Q: What surface does the binder cover on this target, a DUF721 domain-containing protein from an unclassified Prevotella?
The target sequence: MKRSEAKSLGQIIDEAINMTGQADDFNAYRLSSLWPDVVGQAINRMTTRRYVDSNHIFHVYLTSAVVKNELSFNRTALVEALNKAVGSTVITDIKFH
The starting nanobody: QVQLQESGGGLVQAGGSLRLSCAASGNIFSDYRMGWYRQAPGKEREFVAGIQSGGTRYADSVKGRFTISRDNAKNTVYLQMNSLKPEDTAVYYCAAFSTYNFNFYWGQGTQVTVSS

A model of the two together, with the target as the first chain:
């Protein structure tokens, strides 16, 4: 029997789930925060919004049609660069708006 | 580092043809996407055509009329423009996009003027 002051099995399971969820949220935030380091200041200055959704797609809003077009051609390389910068596979695709 | 120089612009009658060239100095690797953009006065620069190891892509407004090609031995990219229209009048810019650092390298541009 577990100690009365110790965490119950249910509490231990809930904490593991929370830590797993926080790690996923942390990696999504970290991937988004690394955008300037991967693409540089020029492209970052043209980026108005970015976020990772629950389907592991990175959404990026750009003010330049030229940049949007060129990054769209290079989507796979960019996914690889961003995941590598985080150190884990966080996203599977990028959508440019 | 890549330096780009366009040539082949000029005045041409509607329905005519023109071939633009873009000579690159420096290394153009499979990770560089080469392309053509154009800018009419008072308008934003717009995509025309692009080429990389995976194939070619064209803006809808030029499909079937323009063809992009590359000669790796000469380190040169071409834009064959057929059935030219007055709305094709613009300064045409060669561009190289690096997948290493996600930077653009632009040429100085060449003027294309299509008279009716």
């Amino acid at each position: 029997m577990k100690r009365s002051e110790a965490k119950s099995l249910g509490q231990i399971i809930d904490e593991a789930i929370n830590m797993t969820g926080q790690a996923d949220d942390f990696n999504a935030y970290r991937l988004s925060s690394l955008w300037p380091d991967v693409v540089g200041q020029a492209i970052n200055r043209m980026t108005t919004r970015r976020y990772v959704d629950s389907n592991h797609i990175f959404h990026v809003y750009l003010t330049s049609a030229v940049v949007k077009n060129e990054l769209s051609f290079n989507r796979t390389a960019l996914v690889e660069a961003l995941n590598k910068a985080v150190g884990s596979t966080v996203i599977t695709d990028i959508k440019f708006h | 580092q890549v330096q780009l120089q366009e040539s082949g612009g000029g005045l041409v009658q509607a329905g005519g043809s023109l071939r633009l060239s873009c000579a690159a100095s420096g290394n153009i690797f499979s990770d560089y996407r080469m392309g053509w953009y154009r800018q009419a006065p008072g308008k934003e620069r717009e995509f025309v055509a692009g080429i990389q190891s995976g194939g070619t892509r064209y803006a809808d407004s030029v499909k079937g009329r323009f063809t992009i090609s590359r000669d790796n031995a000469k380190n040169t990219v071409y834009l064959q423009m057929n059935s030219l229209k007055p709305e094709d009048t613009a300064v045409y810019y060669c561009a190289a996009f690096s997948t290493y650092n996600f930077n653009f390298y632009w040429g100085q541009g060449t003027q294309v003027t299509v008279s009716s």

A: It covers a helical patch, including the target's hydrophobic V38, V39, V66, L71, F73 and L78 and its polar N69, E70 and N74. Numbering is sequential along each chain, not an antibody scheme. All structures and binding effects here come from prediction, not laboratory measurement.

Q: The first trial swaps the binder's F104R. Is that a predicted upgrade or downgrade?

A: A downgrade. F104, in the CDR3 loop, rests against the target's V66, V67 and E70. With arginine, no reliable binding pose emerges. A charged side chain probably suits those valines poorly, even with E70 nearby.

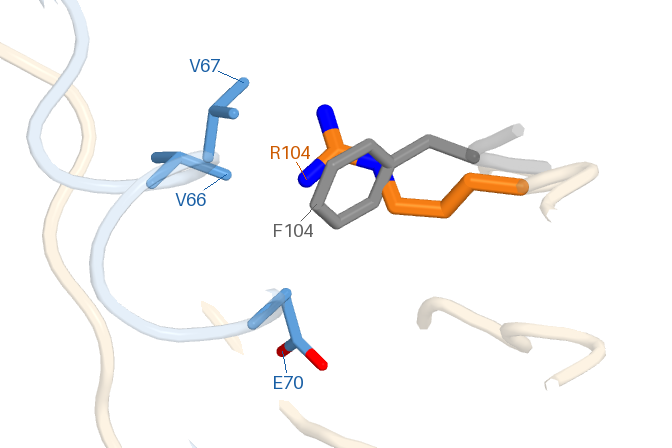
F104R, overlaid on the earlier design's pose near target V66, V67 and E70, with the old side chain gray, the new one orange and target residues blue. Dashes in these pictures mark polar contacts in a single prediction; the text goes by what most predictions agree on, which may be fewer bonds.

Q: Does F102P/F104L make this a better binder in the predictions?

A: No, a worse one. The binder's F102, also in CDR3, nestles against the target's V38, V39 and L78, and the variant has no dependable pose. Proline removes that aromatic ring and constrains the loop, but the two swaps cannot be judged separately here.

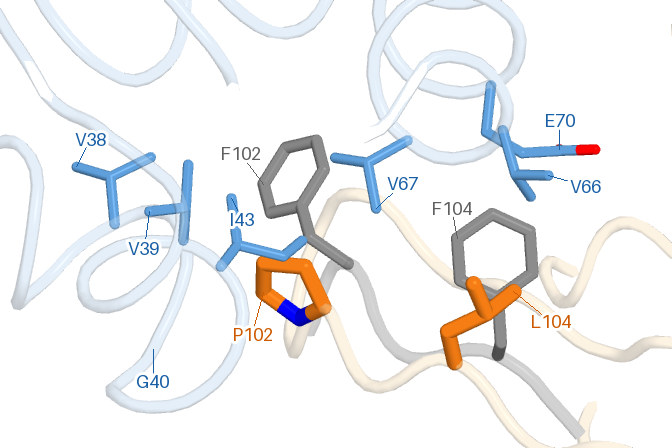
F102P/F104L beside target V38, V39, V66, V67 and E70.

Q: Is predicted binding better after R33L/F97L, or not?

A: It's worse. The binder's R33, in CDR1, forms a salt bridge with the target's E70 and leans on F73, while F97 in CDR3 lies against E70, L71 and N74. The leucines offer neither charge nor ring, and the placement becomes uncertain.

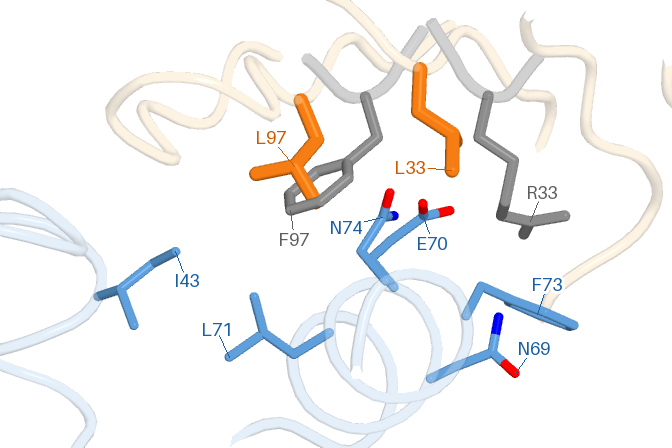
R33L/F97L near target E70, L71, F73 and N74.

Q: Is modelled binding enhanced by R33M/F97H?

A: No, diminished, again without a trustworthy pose. Methionine is long but cannot form the salt bridge to target E70, and histidine is a smaller, more polar ring to set against L71. Either could be responsible. The starting nanobody remains the working design.

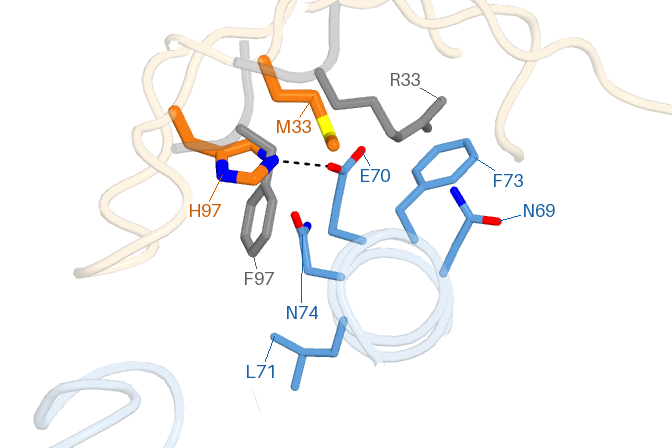
R33M/F97H with target E70, L71, F73 and N74.

Q: Is R57N/F104M expected to be an upgrade or a downgrade?

A: A large upgrade, and it becomes the working design. In CDR2, N57 touches the target's F73 as arginine did. M104 keeps contact with V66 and E70 but lets go of V67, and the binder's Q52 gains a hydrogen bond to target N74. Smaller side chains may let the binder settle more comfortably, though this trial cannot divide the credit.

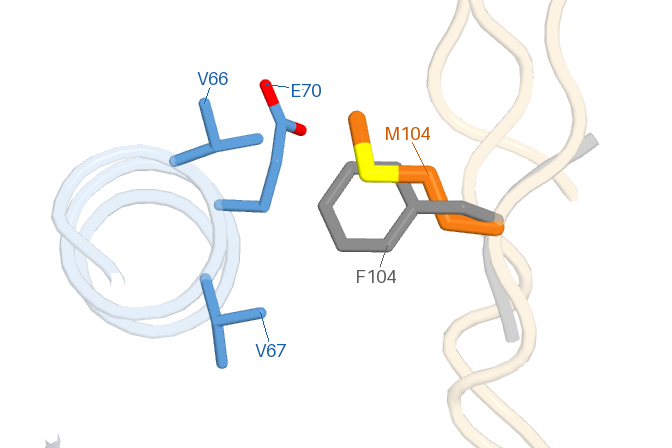
F104M, one of the two swaps, against target V66, V67 and E70.

Q: Does R33L by itself make a better binder, as modelled?

A: No, a far worse one. Leucine cannot replace the binder's salt bridge to target E70, and no convincing pose remains. This swap isolates R33, and its charge pairing is the likeliest reason it matters.

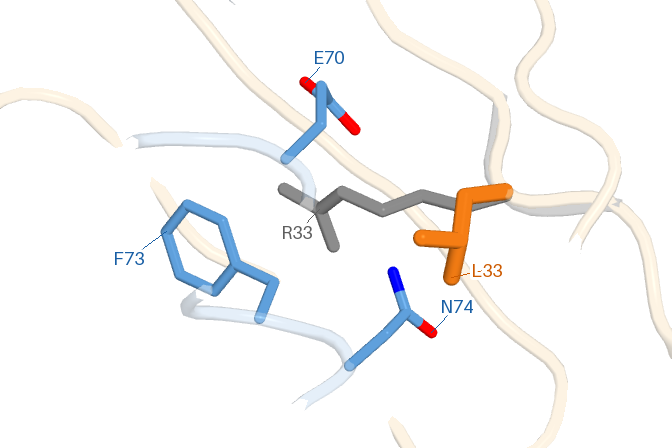
R33L overlaid on the earlier design's pose, near target E70, F73 and N74.

Q: Is computed binding better after T99I/F102V?

A: It's much worse, and the binder cannot be placed with confidence. T99 in CDR3 only grazes the target's N74, whereas F102 spans V38, V39 and L78. Valine may be too short to do the same, although the isoleucine could also contribute.

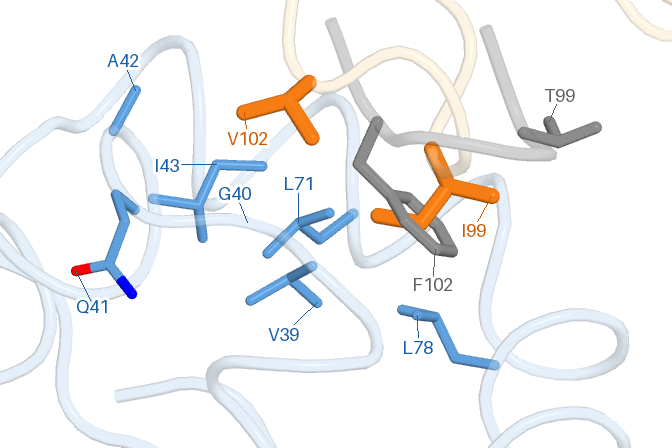
T99I/F102V near target V39, I43, L71 and L78.

Q: Does T99Y/F102H enhance predicted binding?

A: No, it greatly diminishes it. Y99 presses on the target's N74, and H102 hydrogen-bonds to the V38 backbone and touches V39 and I43. The binder's F97 also reaches I43. However, position 102 loses L78, and Q52 loses its bond to N74. The new contacts apparently fail to compensate.

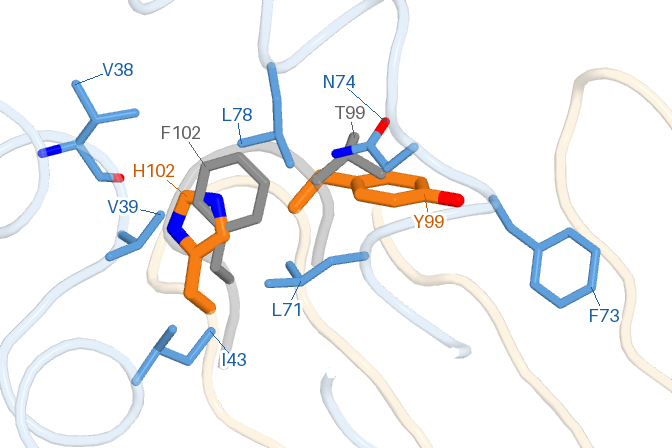
T99Y/F102H among target V38, V39, I43, N74 and L78.

Q: Do the predictions make F97R/F102Y an upgrade or a downgrade?

A: A large downgrade, with no reliable pose. In the working design, F97 meets the target's E70 and L71, and F102 meets V38, V39 and L78. Adding a charge and a hydroxyl beside these largely greasy surfaces may be costly, but neither swap is isolated.

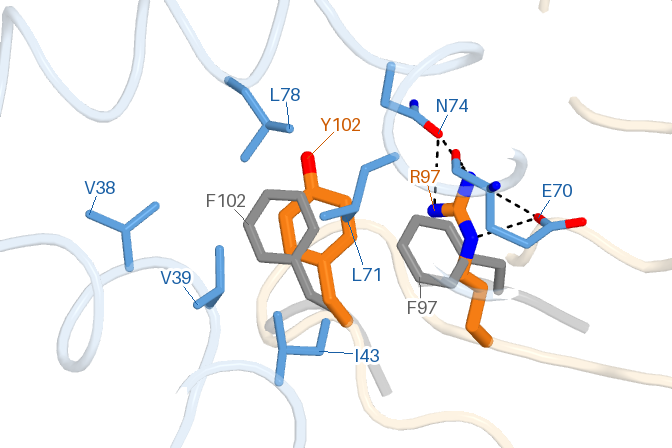
F97R/F102Y near target V38, V39, E70, L71 and L78.

Q: Does Y100I make a better predicted binder?

A: Yes, it does, and the working design takes it on. Neither tyrosine nor isoleucine at this CDR3 position touches the target consistently, but the binder's F102 now reaches target A81. The benefit may be indirect, through the shape of the loop.

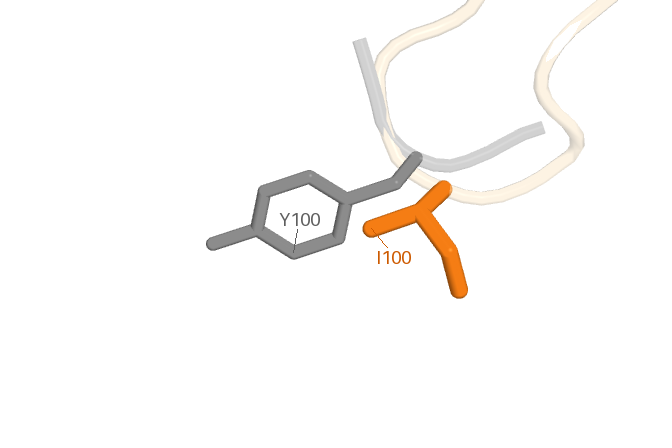
Y100I, with no target residue close enough to draw.

Q: Is binding expected to be better after N57D/F102Q, or not?

A: It's far worse. D57 still touches the target's F73, but Q102 gives up phenylalanine's contacts with V38, L78 and A81 and meets I43 instead. The binder's Q52 also loses its bond to N74. A polar amide plausibly suits that hydrophobic patch badly, though the new charge at 57 may share the blame.

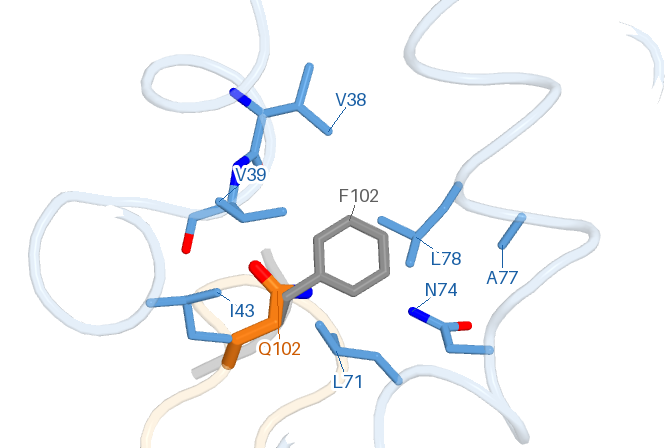
F102Q, one of the two swaps, near target V38, I43 and L78.

Q: Is computed binding enhanced by N57Y/N101L?

A: No, sharply diminished. N57 sits against the target's F73, while N101 in CDR3 just brushes V38 and V39. The variant yields no dependable pose. Tyrosine might crowd F73 or leucine might disturb the loop, and the contacts cannot say which.

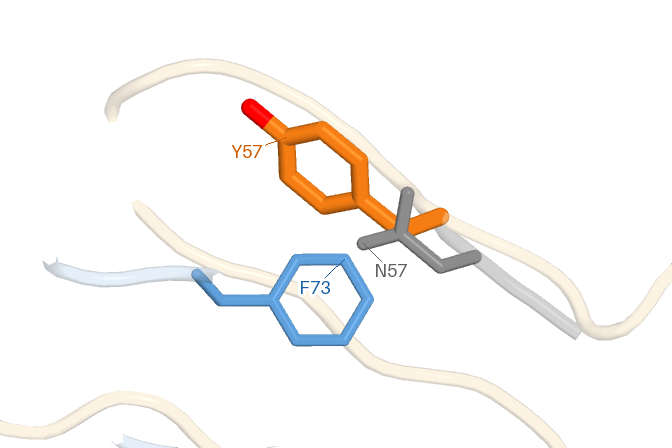
N57Y, one of the two swaps, beside target F73.

Q: Is S53D/M104L a predicted upgrade or downgrade?

A: An upgrade, and both swaps join the working design. Position 53, in CDR2, has no lasting target contact before or after. L104 only skims the target's V66 and E70, where methionine sat more firmly. The contacts don't explain the gain, but leucine is evidently acceptable here, which points to proline as the likelier problem in F102P/F104L.

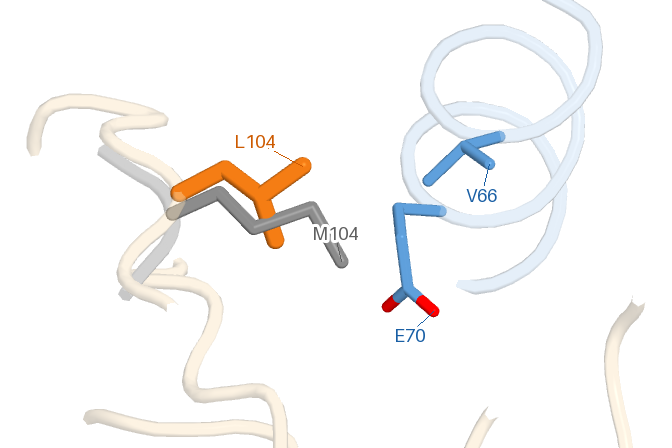
M104L, one of the two swaps, near target V66 and E70.

Q: Does D31I/T99I make a better binder, as computed?

A: No, a worse one. Position 31, in CDR1, has no steady contact either way, and I99 rests on the target's N74 as threonine now does. Losing a hydroxyl beside that polar residue, or exposing an isoleucine at 31, might hurt, but the contacts reveal no cause.

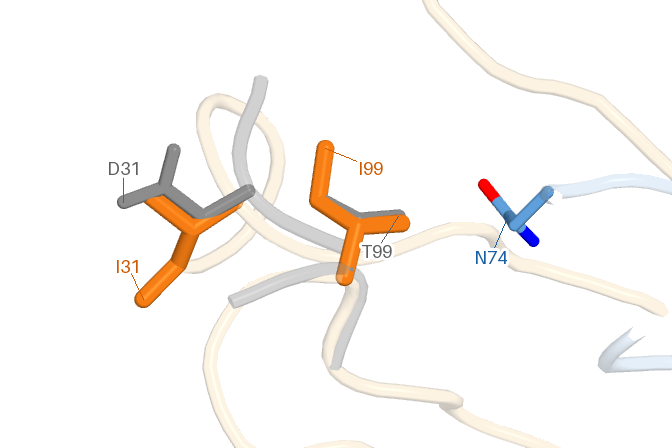
D31I/T99I with target N74.

Q: Is modelled binding better after G55S, or not?

A: Not better; about the same. This CDR2 position has no consistent target contact as glycine or serine, so a small addition seems tolerated. The working design keeps glycine.

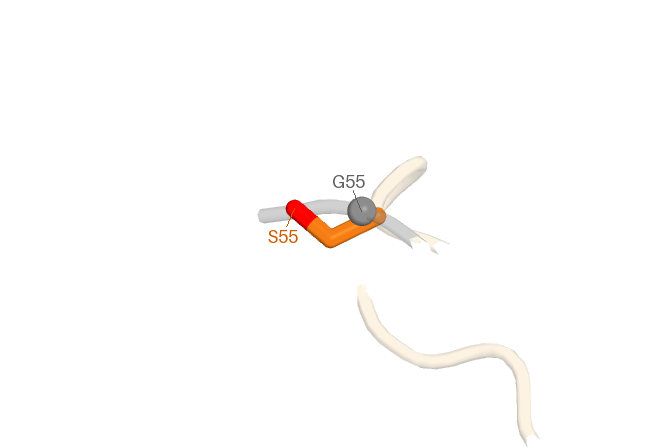
G55S, with no target residue near enough to show.

Q: Is predicted binding enhanced by N57S?

A: No, essentially unaltered. Serine touches the target's F73 just as asparagine does, suggesting that the amide is not essential. The working design keeps N57.

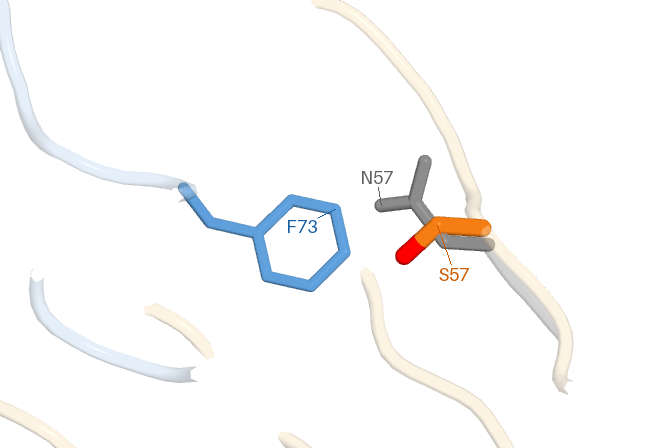
N57S beside target F73.

Q: Is N57R, the return to the starting residue, an upgrade or a downgrade in the predictions?

A: A large downgrade. Arginine still lies against the target's F73, so contact alone doesn't explain it. With serine and asparagine about equal, this position seems to prefer something small and uncharged. It also suggests that R57N contributed to the earlier gain from R57N/F104M.

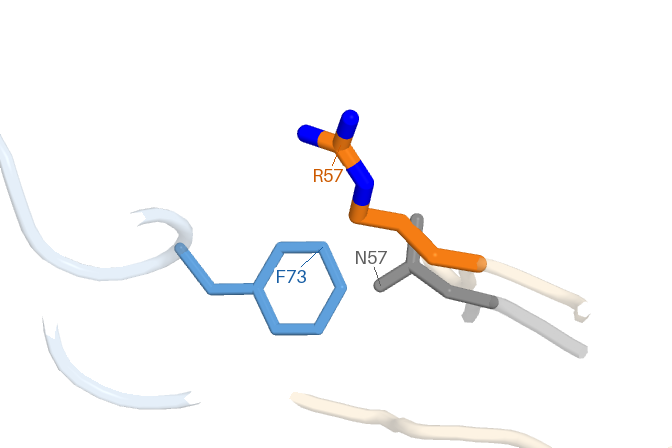
N57R beside target F73.

Q: Is F29S/Y32N expected to make a better binder?

A: No, a worse one. Neither CDR1 position contacts the target steadily before or after, yet the binder's Q52 loses its hydrogen bond to target N74. The aromatic rings may support the loops that do make contact.

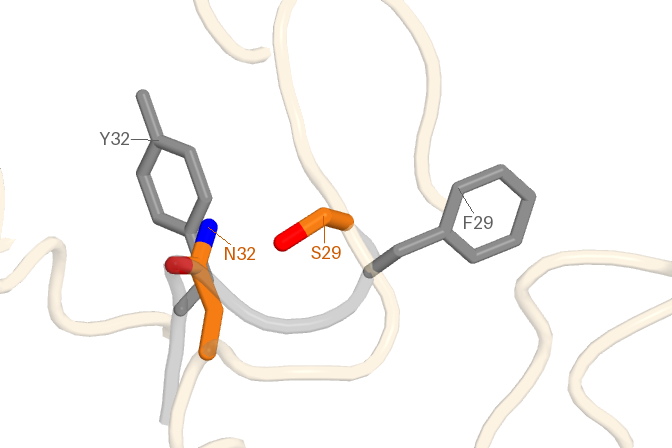
F29S/Y32N, with no target residue within drawing range.

Q: Is predicted binding better after F29S/D31I?

A: It's far worse. Both positions still lack steady target contacts. The binder's Y32 gains contact with target N74, and L104 settles onto E70, which doesn't account for the decline. Removing F29 may unsettle CDR1, but it is never swapped alone.

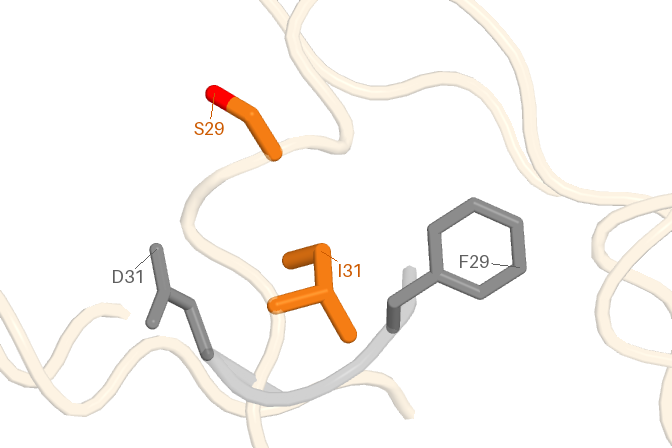
F29S/D31I, with the old binder overlaid on the new pose and no target residue close enough to draw.

Q: Which design comes out best overall?

A: The one carrying S53D/R57N/Y100I/F104L relative to the start. It is predicted to bind far better than the starting nanobody, although its modelled interface is only moderately confident.
Its sequence: QVQLQESGGGLVQAGGSLRLSCAASGNIFSDYRMGWYRQAPGKEREFVAGIQDGGTNYADSVKGRFTISRDNAKNTVYLQMNSLKPEDTAVYYCAAFSTINFNLYWGQGTQVTVSS

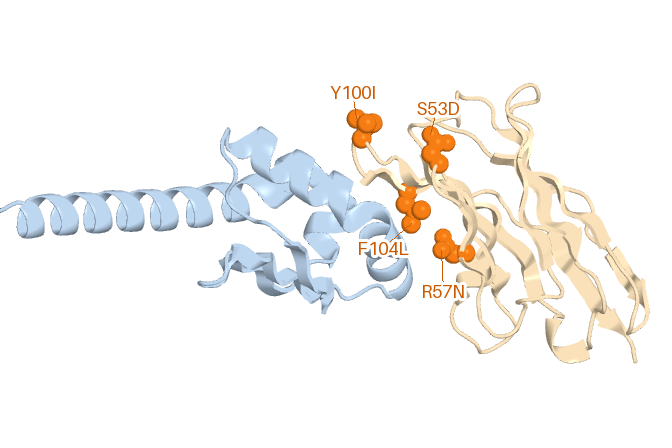
The whole final complex, with the target pale blue, the binder pale orange and side chains that differ from the start as orange spheres.

Q: What does this target want from a binder?

A: The predictions favor a positive charge at binder position 33, where arginine pairs with the target's E70. They favor keeping F97 against E70, L71 and N74, and F102 against V38, V39, L78 and A81. Every replacement of those rings fares worse, though always alongside another swap.

Around that core, they favor small, neutral asparagine or serine at 57 beside target F73, leucine or methionine at 104, and isoleucine over tyrosine at 100. The binder's Q52 and T99 meet target N74. Its framework residues Y37, F47 and W106, never varied, cover V66, N69, E70 and F73, with Y37 hydrogen-bonding to N69 and E70.

They disfavor losing the charge at 33, placing arginine at 57 or 104 and, less certainly, putting small or polar side chains at 102 or stripping the aromatic residues from CDR1.